A lone tyrosine, set in a loop between a proline and an aspartate, marks the site on this target, a response regulator receiver protein from Cyanobacteriota. Facing it is a helical minibinder of 63 residues.

Target sequence: MIVEDEAVTRTALAVLLEHQGAIVISVGSIQEGIQALQSGFQPDLLVSNIRLPDGNGARVLEAIRQQDAEYKRQTPAIALTGEAIEMIRHDPDSAGFEIYLPKPYDSEILLTTIARLMSDRARE

Starting binder sequence: PPLTPPQEAYKRRLQAAIALLQRLIAKLEKAIRNGEPGVQENKELAAILKSMVRNLRRFIAGL

Backbone model:
């Protein structure tokens, strides 16, 4: 699942991940992300902005963690943030992501990061 | 070596995505030149989109 409020960036992220073989659900808000989860979508990965028009992207992760507990899994999650990563890691409202990437991020680094997380999960 | 029809279709999709990204980059750069509000946000978004164009071009070159 991709949570990105900028429509062109959201579309481009989907194309990049589809090139890697992913099936992508991309949404522009926390509410849309929660609706997708409630409709039965079970993501293998979350990539989310921390700051979104309707709040903090960690709320989508919290909803995923509730599904994870039900199915005894831990979905990997990447946060994209323009704020200082050290401050975001210690903010309880933004906690729970495995990786925090700074904005502006390089899309190659994002794809490499995703590949490492998905490889580690496949070994478990 | 010649591309297969599925590879040609995929190449056209990547080229279309590049064209979309380049149009937004040009709009952001025009807004920055004109001193429109949100210069730093526009610079950050333009940098992200430029990295995506580089990656999509690499995907095409690998066909």
């Amino acid at each position: 699942m991709i949570v990105e409020d900028e429509a062109v960036t959201r579309t481009a992220l989907a194309v990049l991940l589809e090139h890697q073989g992913a099936i992508v659900i991309s949404v522009g808000s926390i509410q849309e992300g929660i609706q997708a989860l409630q409709s039965g979508f079970q993501p293998d990965l979350l990539v989310s902005n921390i700051r979104l028009p309707d709040g903090n992207g960690a709320r989508v992760l919290e909803a995923i963690r509730q599904q994870d507990a039900e199915y005894k899994r831990q979905t990997p999650a990447i946060a994209l943030t323009g704020e200082a990563i050290e401050m975001i890691r210690h903010d309880p409202d933004s906690a729970g992501f495995e990786i925090y990437l700074p904005k502006p991020y390089d899309s190659e680094i994002l794809l490499t990061t995703i590949a490492r997380l998905m490889s580690d999960r496949a070994r478990e | 070596p010649p591309l297969t029809p599925p590879q040609e279709a995929y190449k056209r999709r990547l080229q279309a995505a590049i064209a979309l990204l380049q149009r937004l980059i040009a709009k952001l750069e025009k807004a920055i030149r004109n001193g429109e509000p949100g210069v730093q946000e526009n610079k950050e978004l333009a940098a992200i989109l430029k990295s995506m164009v580089r990656n999509l071009r690499r995907f095409i070159a690998g066909l």

All structures and binding effects here are computed predictions, not experimental findings. Each mutant is made from the running best, initially the starting binder, and its changes carry forward only if it ranks higher.

How would glutamine in place of Leu14, with lysine in place of Arg58, alter the interaction? The binder's Leu14 grazes the target's Val15, and Arg58 forms a salt bridge with the target's Glu108.

The pair is predicted to weaken it. The mutant has no reliable modelled placement, so contacts cannot show which change is responsible.

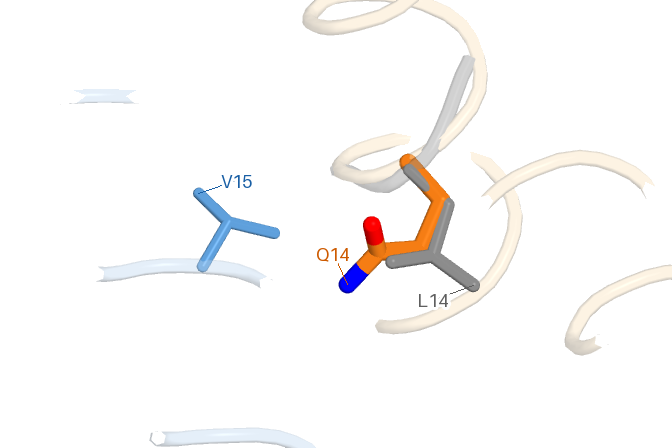
Glutamine in place of Leu14, overlaid on the earlier pose near target Val15, with the old side chain gray, the new one orange and target residues blue. In every panel, a dashed line is a polar contact in that particular model; the text counts only contacts that most of the models share.

The binder's Tyr10 rests against the target's His19 and hydrogen-bonds to it. With glutamate in place of Tyr10, does the binder become less sticky?

Yes, it is predicted to be less sticky, and no dependable pose emerges. The starting binder may rely on the ring's packing, and it remains the running best.

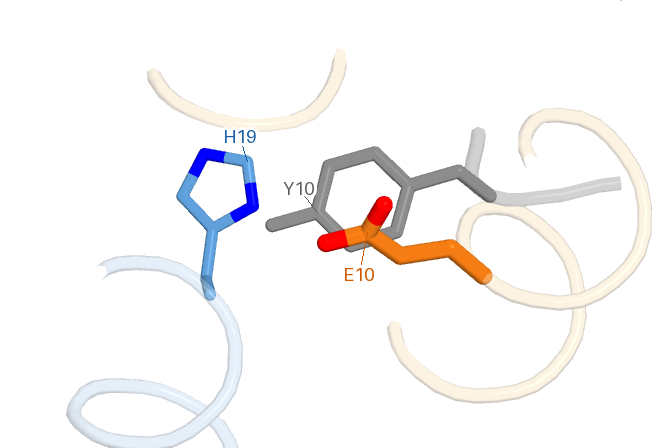
Glutamate in place of Tyr10, beside target His19.

On the binder's second helix, Leu49 packs against the target's Thr9, and Arg58 pairs with its Glu108. Does glutamine in place of Leu49, with lysine in place of Arg58, raise binding?

It does, by a large predicted margin, and this mutant becomes the running best. Gln49 hydrogen-bonds to the target's Glu6 and Thr9, while Lys58 keeps the salt bridge. The binder's Leu21, Met52 and Asn55 gain contacts with the target's Val8, Thr9 and Leu16, respectively. An amide plausibly suits this polar patch better than leucine, though neither change is tested alone.

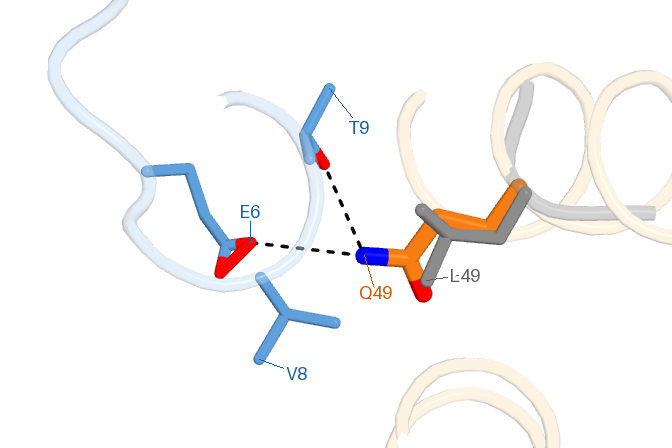
Glutamine in place of Leu49, with target Glu6, Val8 and Thr9.

Is the interaction likely to be reinforced by threonine in place of Ser51? This binder serine lies against the target's Asp106 and makes backbone-mediated hydrogen bonds with its Ser107.

No, it is predicted to be severely undermined, leaving no trustworthy pose. Threonine keeps the hydroxyl but adds a methyl group, suggesting there is little spare room beside the target's loop.

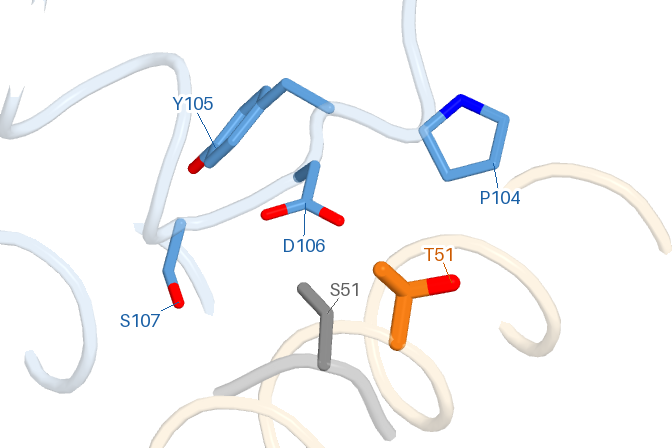
Threonine in place of Ser51, with target Pro104, Tyr105, Asp106 and Ser107.

The binder's Arg54 makes a salt bridge with the target's Asp106. What would histidine in place of Arg54 do to the interaction?

It would be expected to weaken it. His54 finds no lasting partner, and the binder's Asn55 loses touch with the target's Leu16. Shorter and mostly uncharged, histidine is probably a poor match for the aspartate.

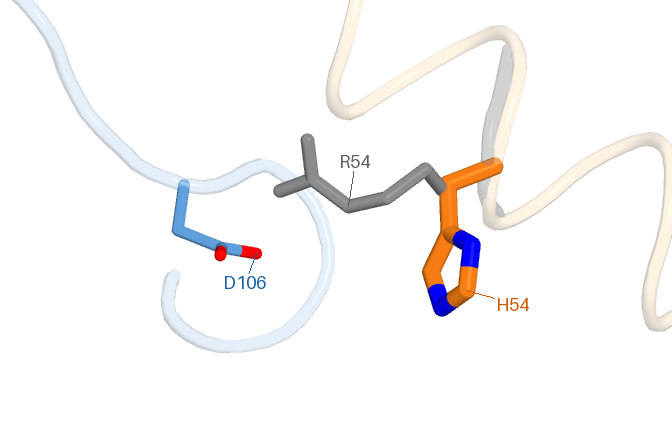
Histidine in place of Arg54, near target Asp106.

With leucine in place of Met52 and glutamine in place of Asn55, does the binder lose some grip? Met52 nestles among the target's Thr9, Leu13, Leu16 and Tyr105, while Asn55 touches the target's Leu16 and Glu108 and hydrogen-bonds to its Ser107.

Yes, the predicted grip is weaker, despite a new salt bridge from binder Glu44 to target Lys103. Leu52 touches the target's Thr9, Leu13 and Ser107 but misses Leu16 and Tyr105. Gln55 meets the target's Leu16 and Leu111 without the hydrogen bond. Either loss could account for the decline.

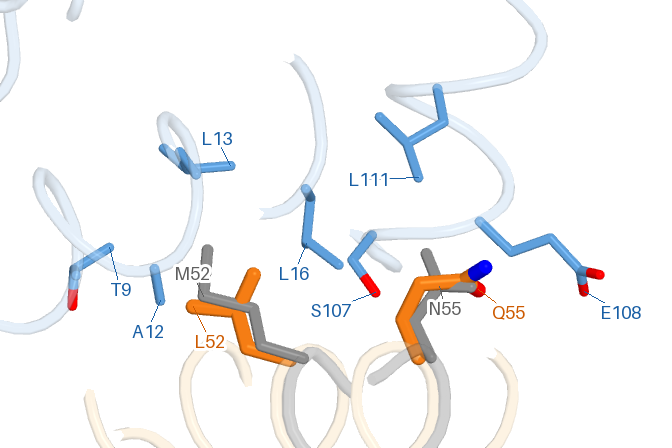
Leucine in place of Met52 and glutamine in place of Asn55, among target residues including Leu13, Leu16 and Ser107.

Can you say whether alanine in place of Glu44, with threonine in place of Met52, raises binding? Glu44 leans on the target's Lys103 and Pro104, and Met52 spans the target's Thr9, Leu13, Leu16 and Tyr105.

It doesn't; predicted binding falls steeply, and the binder's position becomes uncertain. Threonine may be too short to fill methionine's space, though the alanine could also contribute.

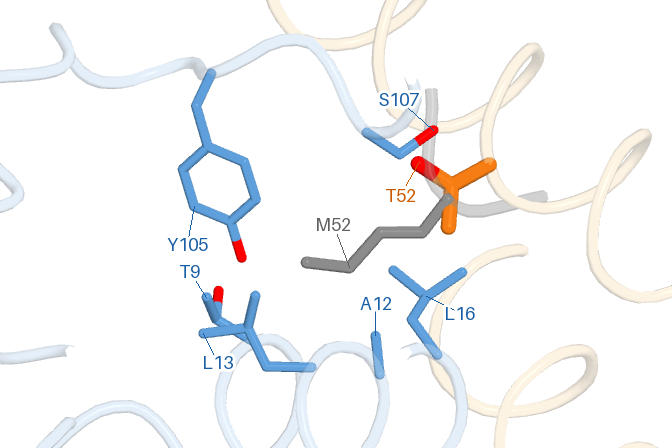
Threonine in place of Met52, with target residues including Thr9, Leu13, Leu16 and Tyr105.

The binder's Phe59 sits against the target's Leu16 and His19. Is tyrosine in place of Phe59 likely to reinforce the interaction?

No, the prediction leaves it about as it is. Tyr59 keeps the packing and hydrogen-bonds to the target's Gln20 and Leu16 backbone. Elsewhere, binder Glu44 gains a salt bridge to target Lys103, while binder Asn55 slips off Leu16. The new bonds may only repay the cost of taking the hydroxyl out of water.

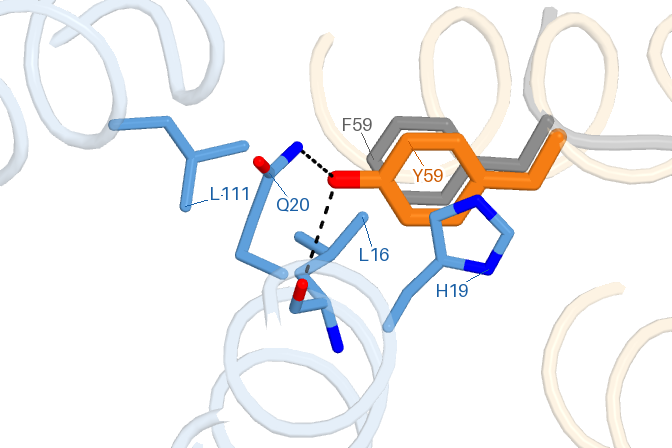
Tyrosine in place of Phe59, with target Leu16, His19, Gln20 and Leu111.

How would leucine in place of Tyr10 and histidine in place of Asn55 affect the interaction? Tyr10 packs and hydrogen-bonds with the target's His19, while Asn55 bonds to the target's Ser107 and touches its Leu16 and Glu108.

They are predicted to weaken it. Leu10 still touches His19 but cannot hydrogen-bond to it. His55 retains asparagine's partners, adding the target's Leu111 and a bond to the Glu108 backbone. Although binder Leu14 and Met52 gain packing, binder Arg13, Leu21 and Gln49 lose their respective links to target Glu18, Ala12 and Thr9. The lost polar bonds may outweigh the gains, but neither change can be singled out.

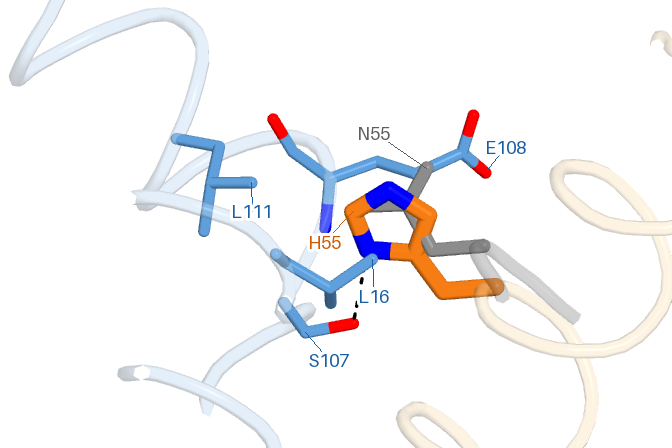
Histidine in place of Asn55, with target Leu16, Ser107, Glu108 and Leu111.

The binder's Leu45 touches the target's Glu6. With tyrosine in place of Leu45, is the binder less sticky?

No, it is computed to be about equally sticky. Tyr45 reaches the target's Glu4, Glu6 and Thr9 and hydrogen-bonds to Glu4. The contacts do not explain why this wider reach brings no benefit.

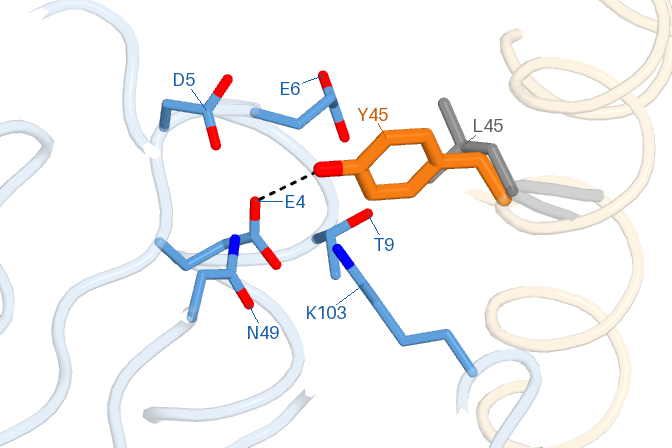
Tyrosine in place of Leu45, with target residues including Glu4, Glu6 and Thr9.

Does glutamine in place of Glu44, which lies along the target's Lys103 and Pro104, raise binding?

It doesn't; predicted binding is essentially flat. Gln44 touches the same residues, suggesting that the negative charge is dispensable here.

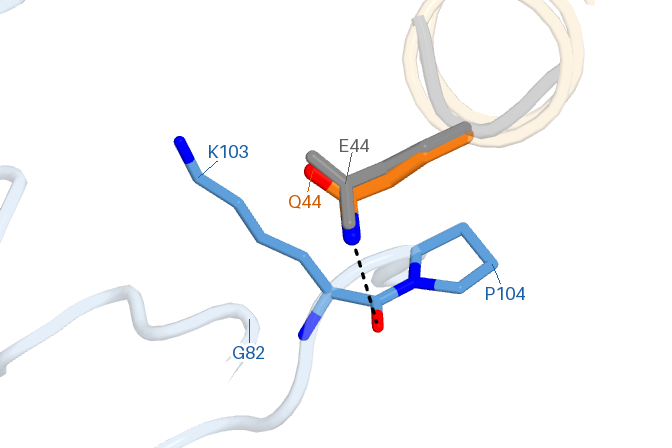
Glutamine in place of Glu44, with target Gly82, Lys103 and Pro104.

On the binder's first helix, Leu14 and Leu20 only brush the target's Val15 and Val8, respectively. Is the interaction likely to be reinforced by tyrosine in place of both Leu14 and Leu20?

No, it is expected to be greatly undermined, and no convincing pose is found. One or both rings may be too bulky to let this helix settle against the target.

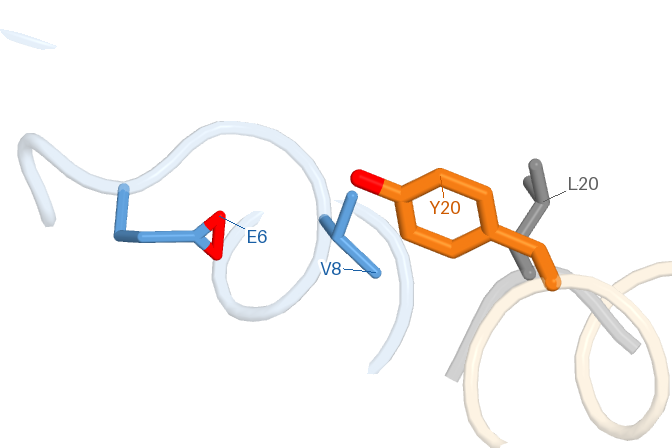
Tyrosine in place of Leu20, overlaid on the earlier pose near target Glu6 and Val8.

How would phenylalanine in place of Ala47, which touches the target's Pro104, shift the interaction?

By the prediction, hardly at all. The ring keeps Pro104 and reaches the target's Tyr105, while binder Asn55 loses target Leu16. There seems to be room for bulk here, but little reward.

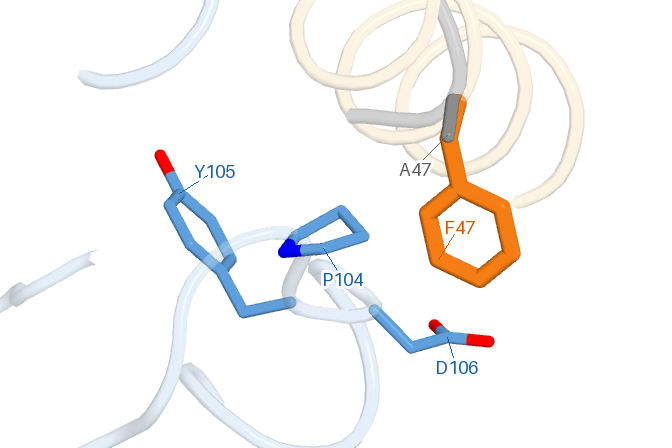
Phenylalanine in place of Ala47, with target Pro104, Tyr105 and Asp106.

The binder's Leu24 rests on the target's Val8. Does serine in place of Leu24 make the binder less sticky?

No, it is predicted to become stickier, and the serine joins the running best. Ser24 still touches Val8, while binder Ala17 and Leu20 gain contacts with target Val15 and Thr11, respectively. The smaller side chain may let the first helix lie closer.

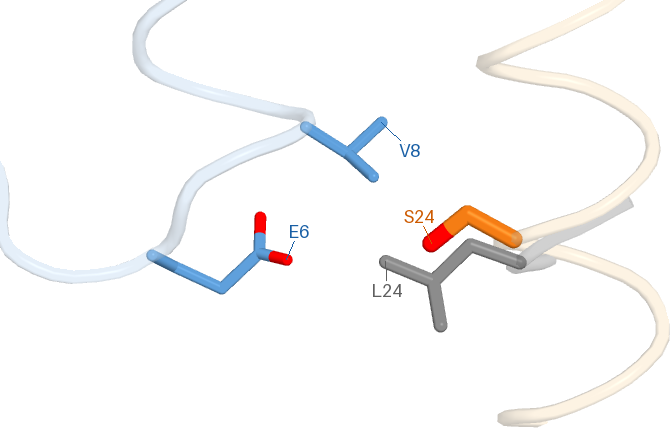
Serine in place of Leu24, with target Glu6 and Val8.

The binder's Arg13 forms a salt bridge with the target's Glu18. Would you say phenylalanine in place of Arg13 raises binding?

It doesn't; computed binding drops sharply, and the mutant cannot be placed with confidence. Phenylalanine has no charge to offer the glutamate, so the missing salt bridge is a likely cause.

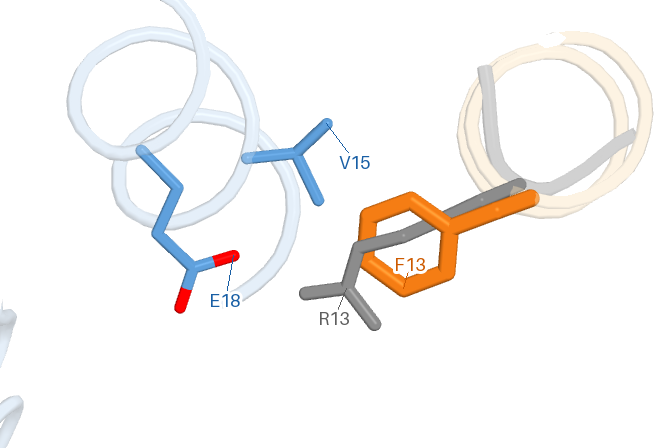
Phenylalanine in place of Arg13, overlaid on the earlier pose near target Val15 and Glu18.

Are leucine in place of Ser24 and arginine in place of Ser51 likely to reinforce the interaction? Ser24 touches the target's Val8, while Ser51 sits on the target's Asp106 and hydrogen-bonds with its Ser107.

No, they are predicted to undermine it badly, with no clear pose. Leucine undoes an earlier gain, and arginine may crowd the loop as threonine seems to, but their shares cannot be separated.

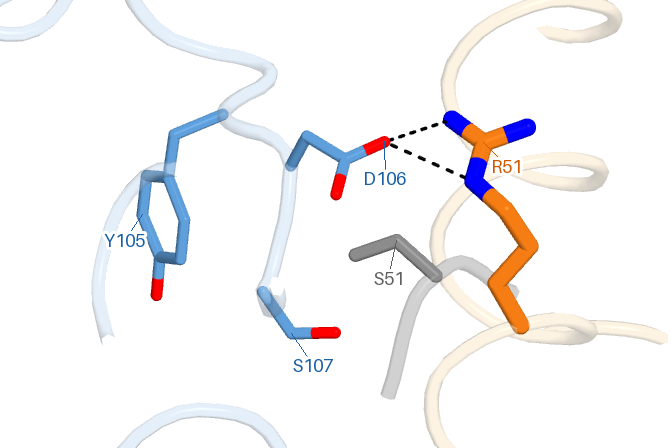
Arginine in place of Ser51, with target Tyr105, Asp106 and Ser107.

The binder's Glu44 contacts the target's Lys103 and Pro104, and Gln49 hydrogen-bonds to the target's Glu6 and Thr9. How would glutamine in place of Glu44, with tyrosine in place of Gln49, affect the interaction?

The modelled interaction weakens. Tyr49 bonds to Glu6 and packs against target Val8 and Thr9, but the Thr9 hydrogen bond is gone. Gln44 keeps only Pro104, and binder Ser24, Ile48 and Met52 also lose packing. Since glutamine at 44 is about neutral alone in an earlier background, the bulky tyrosine is the likelier cause.

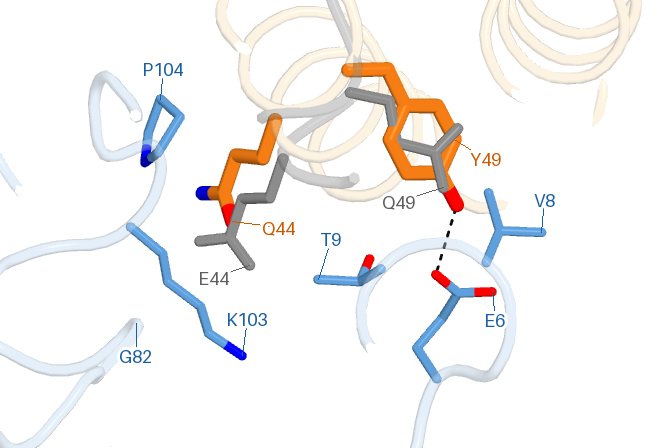
Tyrosine in place of Gln49 and glutamine in place of Glu44, with target residues including Glu6, Thr9, Lys103 and Pro104.

In the running best, Tyr10 still packs and hydrogen-bonds with the target's His19. With glutamate in place of Tyr10 in this background, does the binder become less sticky?

No, it is predicted to be stickier, and the change is kept. Glu10 preserves both kinds of contact with His19. Binder Leu14 now touches that histidine too, and Phe59 reaches the target's Gln20 and Leu111. The same change ranks worse in the starting binder, so its benefit apparently depends on the changes adopted since.

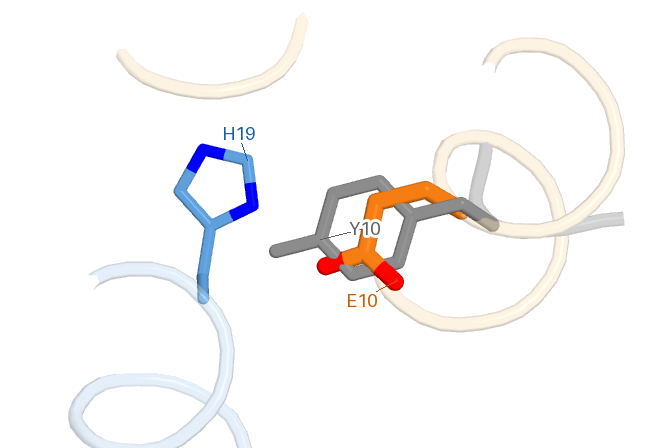
Glutamate in place of Tyr10, next to target His19.

The best design overall carries glutamate in place of Tyr10, serine in place of Leu24, glutamine in place of Leu49 and lysine in place of Arg58. It ranks far above the start in predicted binding, with a confidently modelled interface.

Final binder sequence: PPLTPPQEAEKRRLQAAIALLQRSIAKLEKAIRNGEPGVQENKELAAIQKSMVRNLRKFIAGL

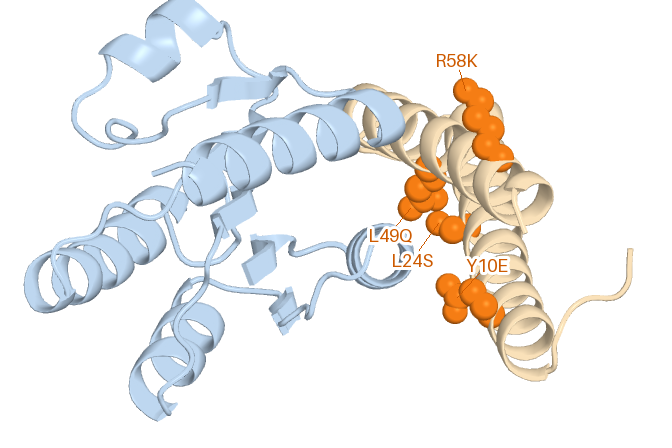
The whole final complex, with the target pale blue, the binder pale orange and side chains that differ from the start as orange spheres.

Against this target, the predictions favor a hydrophobic core bordered by well-matched polar groups. On the binder's second helix, Ile48 covers the target's loop from Lys103 to Tyr105, the long, flexible Met52 reaches Leu13, Leu16 and Tyr105, and Leu56 and Phe59 close over Leu16. Around them, the favored residues are glutamine at 49 for the target's Glu6 and Thr9, a small serine at 51 and asparagine at 55 for its Ser107, and positive side chains at 54 and 58 for its Asp106 and Glu108.

On the first helix, the predictions favor arginine at 13 opposite the target's Glu18, a small residue at 24, and a hydrogen-bonding partner for the target's His19 at 10, where glutamate helps only in the improved background. They argue against enlarging Ser51 or giving up the salt bridges at 13 and 54. Less certainly, because those changes come in pairs, they disfavor shortening Met52 and putting tyrosine at 49 or at both 14 and 20. Extra contacts from new aromatic side chains at 45, 47 or 59 are tolerated but bring no clear predicted gain.